The target is the TRAF3-interacting protein 1-like protein of Gordionus sp. m RMFG-2023.

Target sequence: MAAVNFPQLDSWDMIIKRTHVTLGKIIKKPPLKPELLQKPPFRFLFDIIHEVITTTGFMQGLYTDKELTHGYYQDLPTKSLFLEKALICVIFTKGQTLRVNPLKILCGLEPERTNAFLQALGICLLEGYDSTTAVQRVLSGERPYLYNPVI

Starting minibinder sequence: ESEEMKKVSREFLKELDEALEKNPGDEEKNKKILNKYVARMNIEMVAEALIRLDKYGVLSEKLDEILMKRLAINMPEVRAQ

Predicted structure:
């Protein structure tokens, strides 16, 4: 008999493996530890984005030098905007809808969706996507057509 | 502004905490509390509500929708300049 709950479709082992075989093929640090992937703190996500930009050039120009300094991020709105810019940039670059809410990430909710974002980022890097146009769209204030932080 | 928001935040979280401690599964009461404060919530009040409702396992789609609609209306960092 099926369970009454609506469990996550994929196991955490599968989700972590997908993040490792995509993003993990590109970046050397921070270590993509299973426990961090299951509850990613802001510093971990910041370090990932920082490493991606500095080692690959993907998303170059999306952030100022100050915005690429962890100490710049002192409150929820500022942290949320950092994650939003990266999220929207990946959505525009890949042409894929991602149902990821920056505030929920910061609250430690829906970590499987955060991993979906990291996996999409990793795919952009593995397949050599060009982020230049996406960066300019984000900086102009453009939003994805179906961007919806709720569902 | 800042002091009034601190007062509203304390009142909201006290009311929500008391309701969750007494009967976390009373969705109608939880919804009533959220609706009472939602027009005055800032991003931090929304975050604190999400954390508490999730901690008690009662962050339903309907309660989530109330909070997310607030963010969409008054989340200036997501609006284009």
């Amino acid at each position: 008999m099926a369970a009454v709950n609506f469990p996550q479709l994929d196991s955490w082992d599968m989700i972590i493996k997908r993040t490792h075989v995509t993003l993990g093929k590109i970046i050397k640090k921070p270590p993509l530890k299973p426990e961090l992937l299951q509850k990613p703190p802001f510093r971990f996500l910041f370090d990932i984005i920082h490493e991606v930009i500095t080692t690959t050039g993907f998303m170059q120009g999306l952030y100022t030098d100050k915005e690429l300094t962890h100490g710049y991020y002192q409150d929820l709105p500022t942290k949320s905007l950092f994650l939003e810019k990266a999220l929207i940039c990946v959505i525009f670059t890949k042409g894929q809808t991602l149902r990821v809410n920056p505030l929920k990430i910061l609250c430690g909710l829906e970590p499987e969706r955060t991993n979906a974002f990291l996996q999409a980022l990793g795919i952009c890097l593995l397949e050599g996507y060009d982020s230049t146009t996406a960066v300019q769209r984000v900086l102009s204030g453009e939003r994805p057509y179906l961007y919806n932080p709720v569902i | 502004e800042s002091e009034e928001m601190k007062k509203v935040s304390r009142e909201f979280l006290k009311e929500l905490d008391e309701a969750l401690e007494k009967n976390p599964g009373d969705e109608e009461k939880n919804k009533k509390i959220l609706n009472k404060y939602v027009a005055r919530m800032n991003i931090e009040m929304v975050a604190e509500a999400l954390i508490r409702l999730d901690k008690y396992g009662v962050l339903s789609e309907k309660l989530d929708e109330i909070l997310m609609k607030r963010l969409a209306i008054n989340m200036p960092e997501v609006r284009a300049q």

Every structure and effect described here is a computed prediction, with no laboratory measurement behind it.

The first mutant carries L13->F in helix 1 of the binder, where the leucine has no steady contact with the target. Predicted affinity decreases sharply relative to the starting design, and the binder can no longer be placed reliably on the target. The contacts do not explain this, though the larger ring may disturb the binder's own fold.

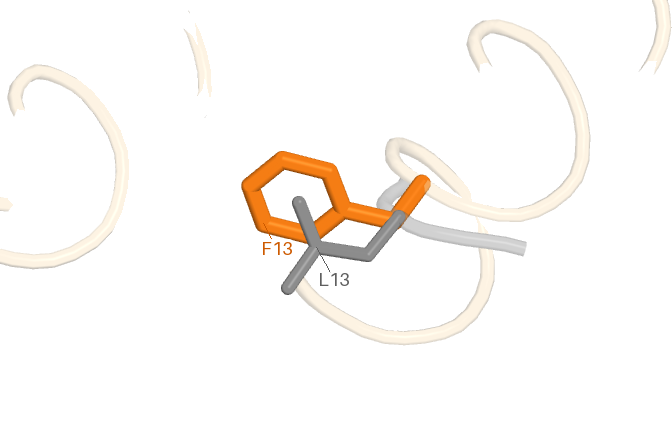
L13->F is shown with the old side chain in gray and the new one in orange; target residues, blue in the close-ups, are too distant to appear here. Only one of the repeated predictions is pictured each time, with dashes for its possible hydrogen bonds; the description keeps to bonds found in a majority of the models.

M68->R replaces a helix 4 methionine that rests against target K104. The change is expected to reduce affinity and is dropped. No dependable complex emerges, possibly because arginine brings a positive charge next to that lysine, which also forms a salt bridge with binder D64.

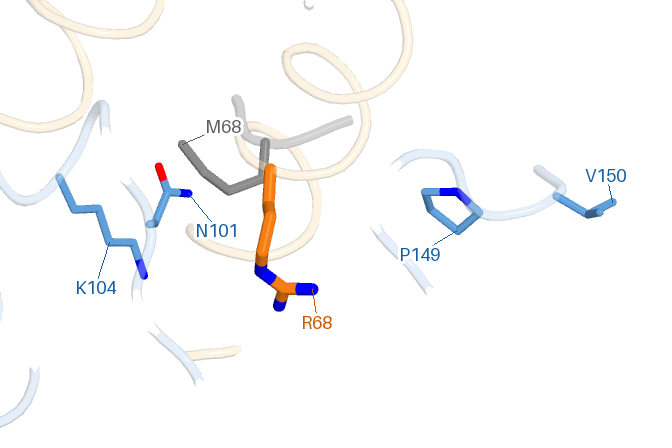
M68->R is shown with target N101, K104, P149 and V150.

In helix 3, E44->V replaces a glutamate that lies against target L76. Predicted affinity is essentially unchanged, so the starting design stays. Valine only grazes L76, which suggests that neither the negative charge nor close contact is essential here.

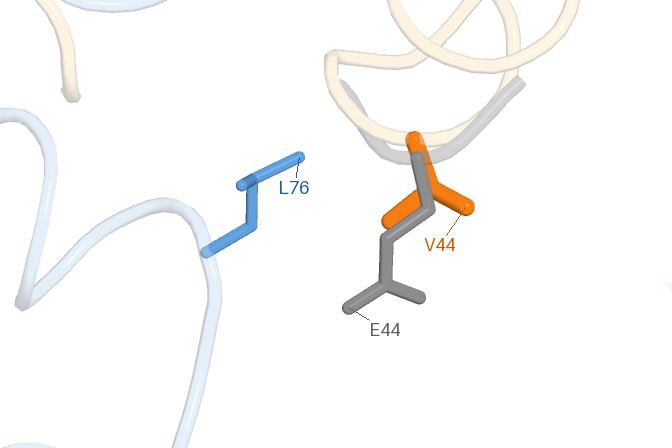
E44->V is shown beside target L76.

L50->I alters a helix 3 leucine nestled against target L103, K104 and C107. A large decrease in predicted affinity follows, with no reliable binding mode, and leucine is retained. The two side chains are isomers, so shape is the likely cause: isoleucine branches nearer the backbone and may fit this patch poorly.

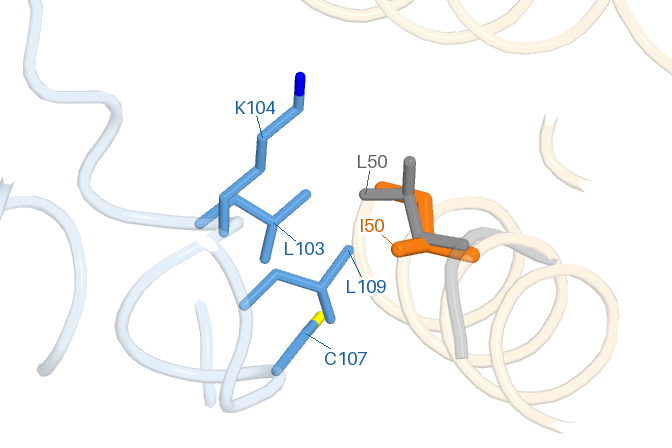
L50->I is shown with target L103, K104, C107 and L109.

The next mutant combines I51->V in helix 3 with R79->M in the C-terminal loop. Binder I51 touches target C107, while R79 has no stable partner on the target. Predicted affinity increases, and this becomes the best design so far. The binder shifts, with V51 still against C107 and M79 now meeting target T97, P144 and Y145. A flexible nonpolar side chain plausibly suits the proline and tyrosine rings, but this mutant alone cannot separate the two changes.

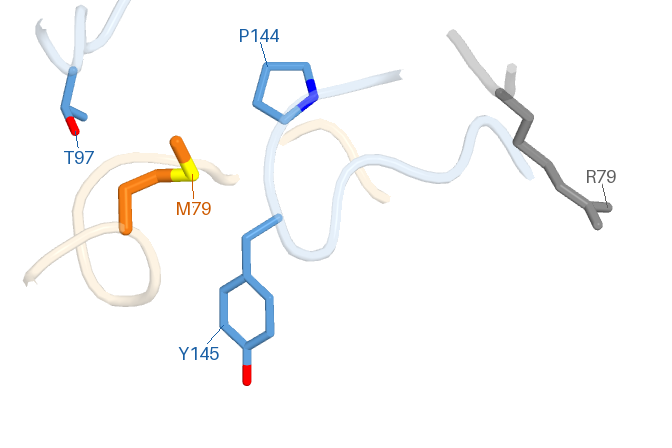
R79->M is shown with target T97, P144 and Y145, with the old binder overlaid on the new pose.

On that background, I43->K and L50->M are made together in helix 3. Binder I43 contacts target P77 and L103, and binder L50 contacts target L103 and K104. The pair is expected to reduce affinity greatly and is discarded. The model finds no convincing placement for the binder. A charge on a nonpolar patch and the loss of leucine's shape are both plausible causes.

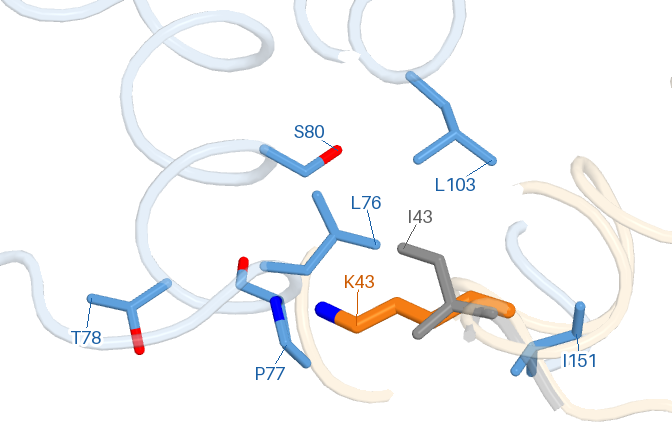
I43->K is overlaid on the earlier design's pose, with target L76, P77, T78, S80, L103 and I151.

A72->S changes a helix 4 alanine that touches target N148 and shares a backbone-to-backbone hydrogen bond with it. Predicted affinity holds about level, and the change is not adopted. In a shifted pose, serine only brushes N148, and binder M79 trades target T97 for E84. The N148 contact therefore appears dispensable or easily offset.

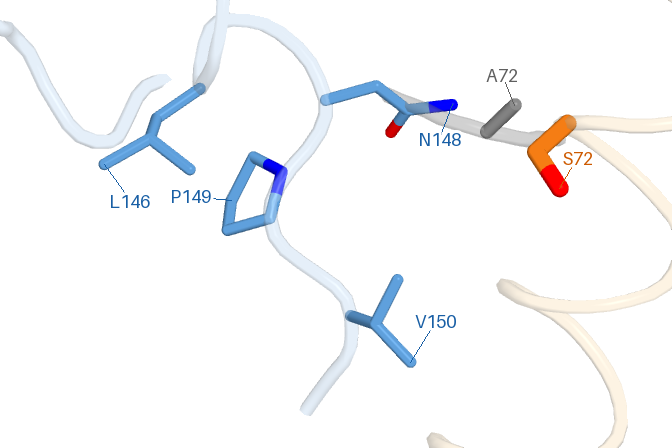
A72->S is shown with target L146, N148, P149 and V150.

M41->I affects a binder loop residue that makes only glancing contact with target I151. Predicted affinity decreases steeply, and methionine stays. The mutant has no reliable pose, which so marginal a contact does not explain. Branching near the backbone might distort the loop leading into helix 3.

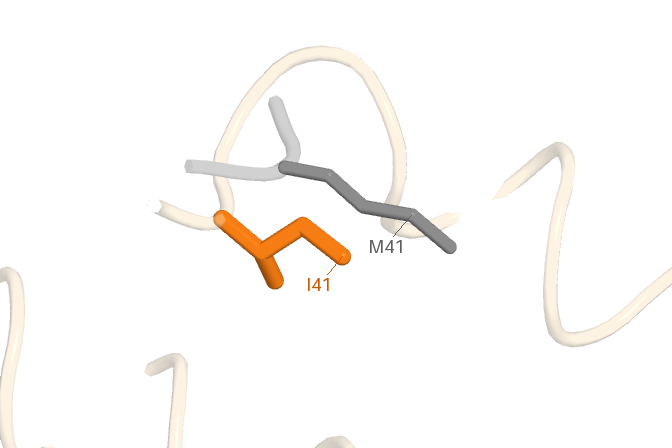
M41->I is shown with no target residue near enough to draw.

L71->Q replaces a helix 4 leucine that leans on target L103. Compared with the best design so far, predicted affinity decreases, and the change is dropped. Glutamine still touches L103 and adds a hydrogen bond to target N101. As the binder moves, its M68 reaches target V150 and its M79 leaves target T97. The new bond probably does not repay the cost of putting a polar amide against a nonpolar surface.

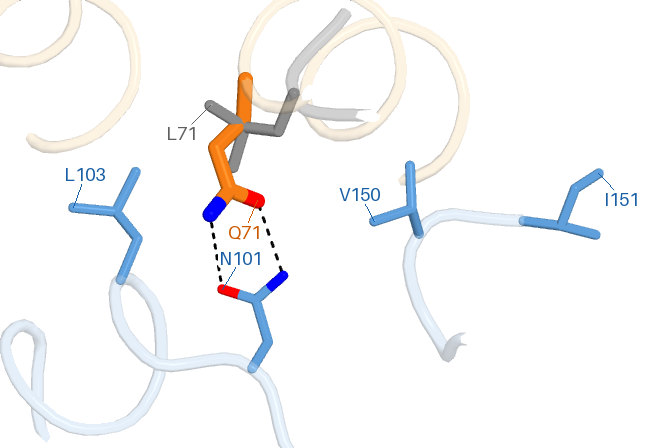
L71->Q is shown with target N101, L103, V150 and I151.

E44->L revisits the helix 3 glutamate beside target L76. This change is expected to reduce affinity severely, and it is not kept. No trustworthy complex is obtained. Because valine is tolerated in the starting design, loss of charge alone is an unlikely cause, and leucine's greater nonpolar bulk may be the difficulty.

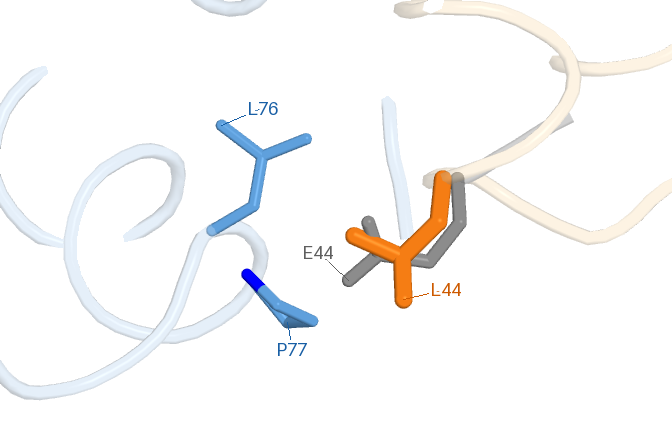
E44->L is shown with target L76 and P77.

L71->Y puts an aromatic residue in place of the helix 4 leucine that contacts target L103. The change is expected to enhance affinity and is carried forward. Tyrosine keeps the L103 contact and forms a hydrogen bond to target S80. The pose adjusts, bringing binder M75 onto target L81 and taking binder M79 off target T97. Unlike glutamine, tyrosine offers a broad nonpolar face along with its polar tip, which may be why it suits this site.

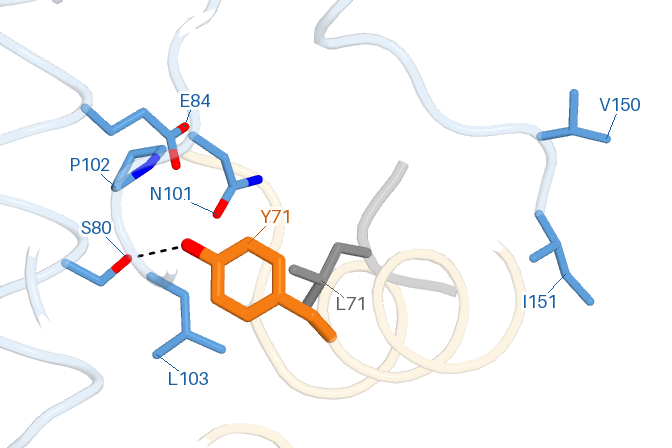
L71->Y is shown with target S80, E84, N101, P102, L103, V150 and I151.

I43->M changes a helix 3 isoleucine that now sits against target L76, P77 and L103. Predicted affinity increases, making this the best design so far. Methionine retains those partners and also reaches target S80, while the binder shifts and its Y71 loses the hydrogen bond to that serine. The longer, unbranched chain probably follows the surface more closely, enough to outweigh the lost bond.

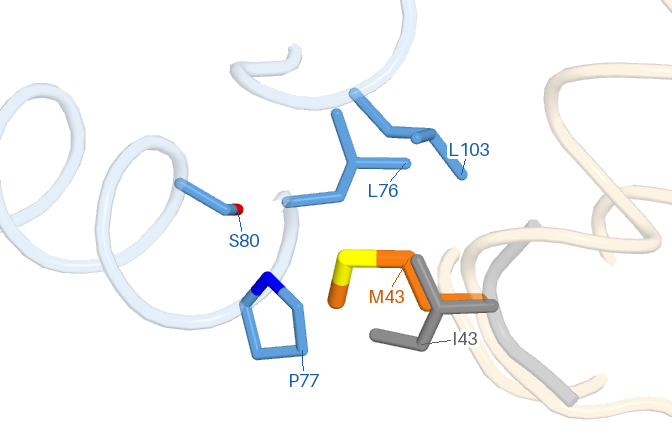
I43->M is shown with target L76, P77, S80 and L103.

M43->V is then paired with I73->W. Binder M43 covers target L76, P77, S80 and L103, and binder I73, in helix 4, touches target Y145. Predicted affinity decreases by a wide margin, and neither change is retained. Valine keeps only P77 and L103. In the altered pose, tryptophan contacts target L87, I88, I91, P102, P144 and Y147, and binder Y71 regains its bond to S80. Lost reach at position 43 or displacement by the bulky indole could be responsible; either way, extensive new contacts do not guarantee a better prediction.

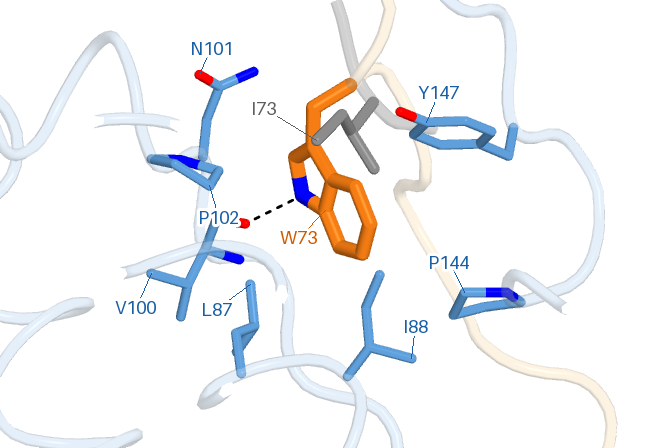
I73->W is shown with target L87, I88, V100, N101, P102, P144 and Y147.

E44->L is tested again, now in a binder carrying M43 and Y71, where the glutamate still rests on target L76. The result is a large decrease in predicted affinity, so glutamate remains. Once more the binder has no credible placement, suggesting that the poor fit of leucine is not peculiar to one background.

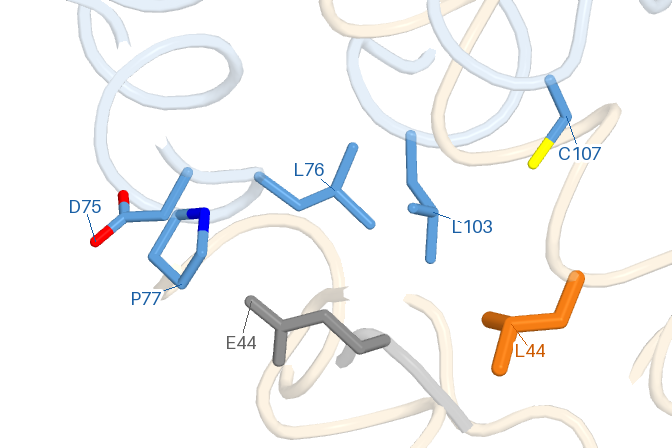
E44->L is overlaid on the earlier design's pose, with target D75, L76, P77, L103 and C107.

In the loop after helix 4, M75->Q replaces a methionine that contacts target I91, P144 and Y145. This change is expected to enhance affinity, and the mutant becomes the best design so far. Glutamine occupies a different site, lying against target S80 and E84 and hydrogen bonding to both. In the new pose, binder Y71 recovers its bond to S80, binder P76 meets target P77, and binder V78 meets target K85. The amide can both donate and accept hydrogen bonds, which likely helps secure the loop on this polar stretch of target helix.

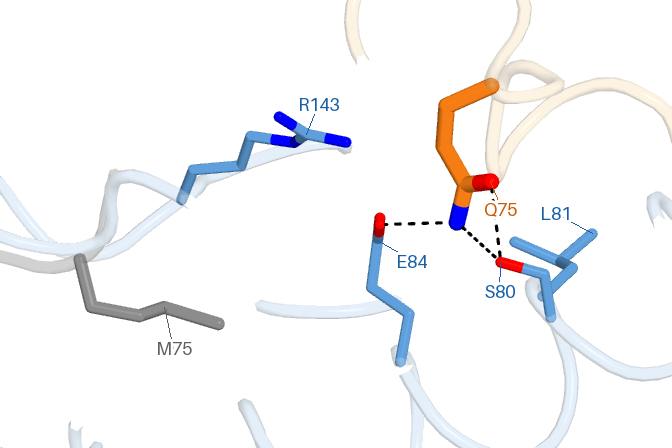
M75->Q is shown with target S80, L81, E84 and R143, with the old binder overlaid on the new pose.

Q75->S shortens the loop residue that bonds to target S80 and E84. Predicted affinity decreases, and glutamine is kept. Serine makes no lasting contact with the target, and the binder moves. Its A47 loses target L103, and its L50 exchanges target L103 and K104 for L109. Binder Y71 gains a backbone hydrogen bond to target N101, and binder I73 meets target P102. Polarity alone thus seems insufficient without the length to reach S80 and E84.

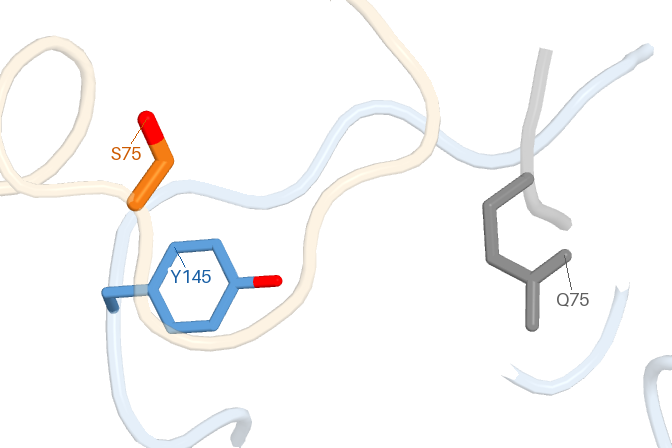
Q75->S is shown with target Y145, with the old binder overlaid on the new pose.

V51->I restores the original helix 3 residue where valine touches target C107. There is no appreciable change in predicted affinity, so valine stays. Isoleucine makes the same contact, and its extra carbon appears to matter little. This hints that R79->M drives the earlier joint gain, although the background and pose now differ.

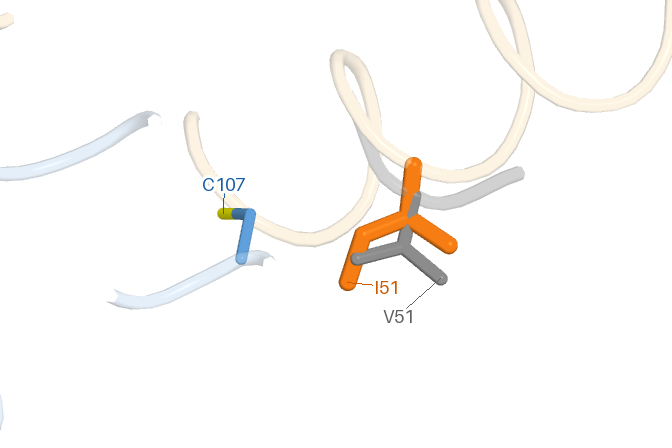
V51->I is shown beside target C107.

The best design overall carries I43->M, I51->V, L71->Y, M75->Q and R79->M. Its predicted affinity is far higher than that of the starting design, and its interface is modelled with confidence.

Final minibinder sequence: ESEEMKKVSREFLKELDEALEKNPGDEEKNKKILNKYVARMNMEMVAEALVRLDKYGVLSEKLDEILMKRYAINQPEVMAQ

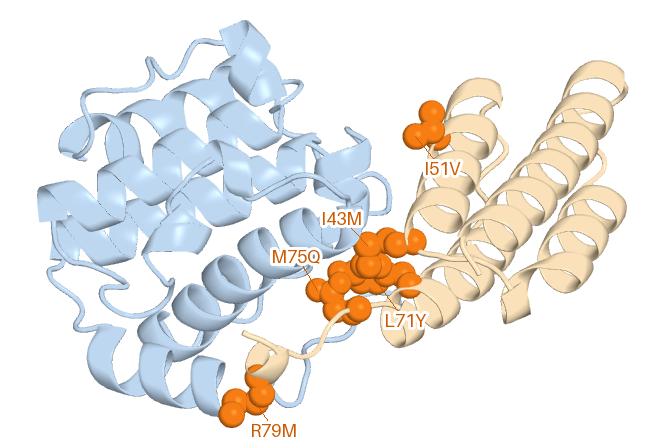
The final complex is shown with the target in pale blue, the binder in pale orange and the side chains that differ from the start as orange spheres.

For this target, the predictions favor a nonpolar core around target L103, formed by binder M43, V46, A47, L50 and Y71. They prefer a long, flexible, nonpolar side chain at position 43, leucine at 50, and an aromatic ring with a polar tip at 71. Either valine or isoleucine serves at position 51, against target C107. Beside this core, they favor a polar residue at binder position 75 that is long enough to hydrogen bond with target S80 and E84. Target K104 is flanked by a salt bridge from binder D64, which is never varied, and by the uncharged binder M68. Binder M79 is retained but is not among the final interface contacts, so its role is uncertain.

The predictions disfavor arginine at binder position 68, isoleucine at 50, leucine at 44, glutamine at 71 and serine at 75. Lysine or valine at 43, methionine at 50 and tryptophan at 73 occur only in unfavorable pairs, so their individual effects are unresolved. The predictions also favor keeping binder L13 and M41, where the changes tested sharply decrease predicted affinity even though the original residues have little or no contact with the target.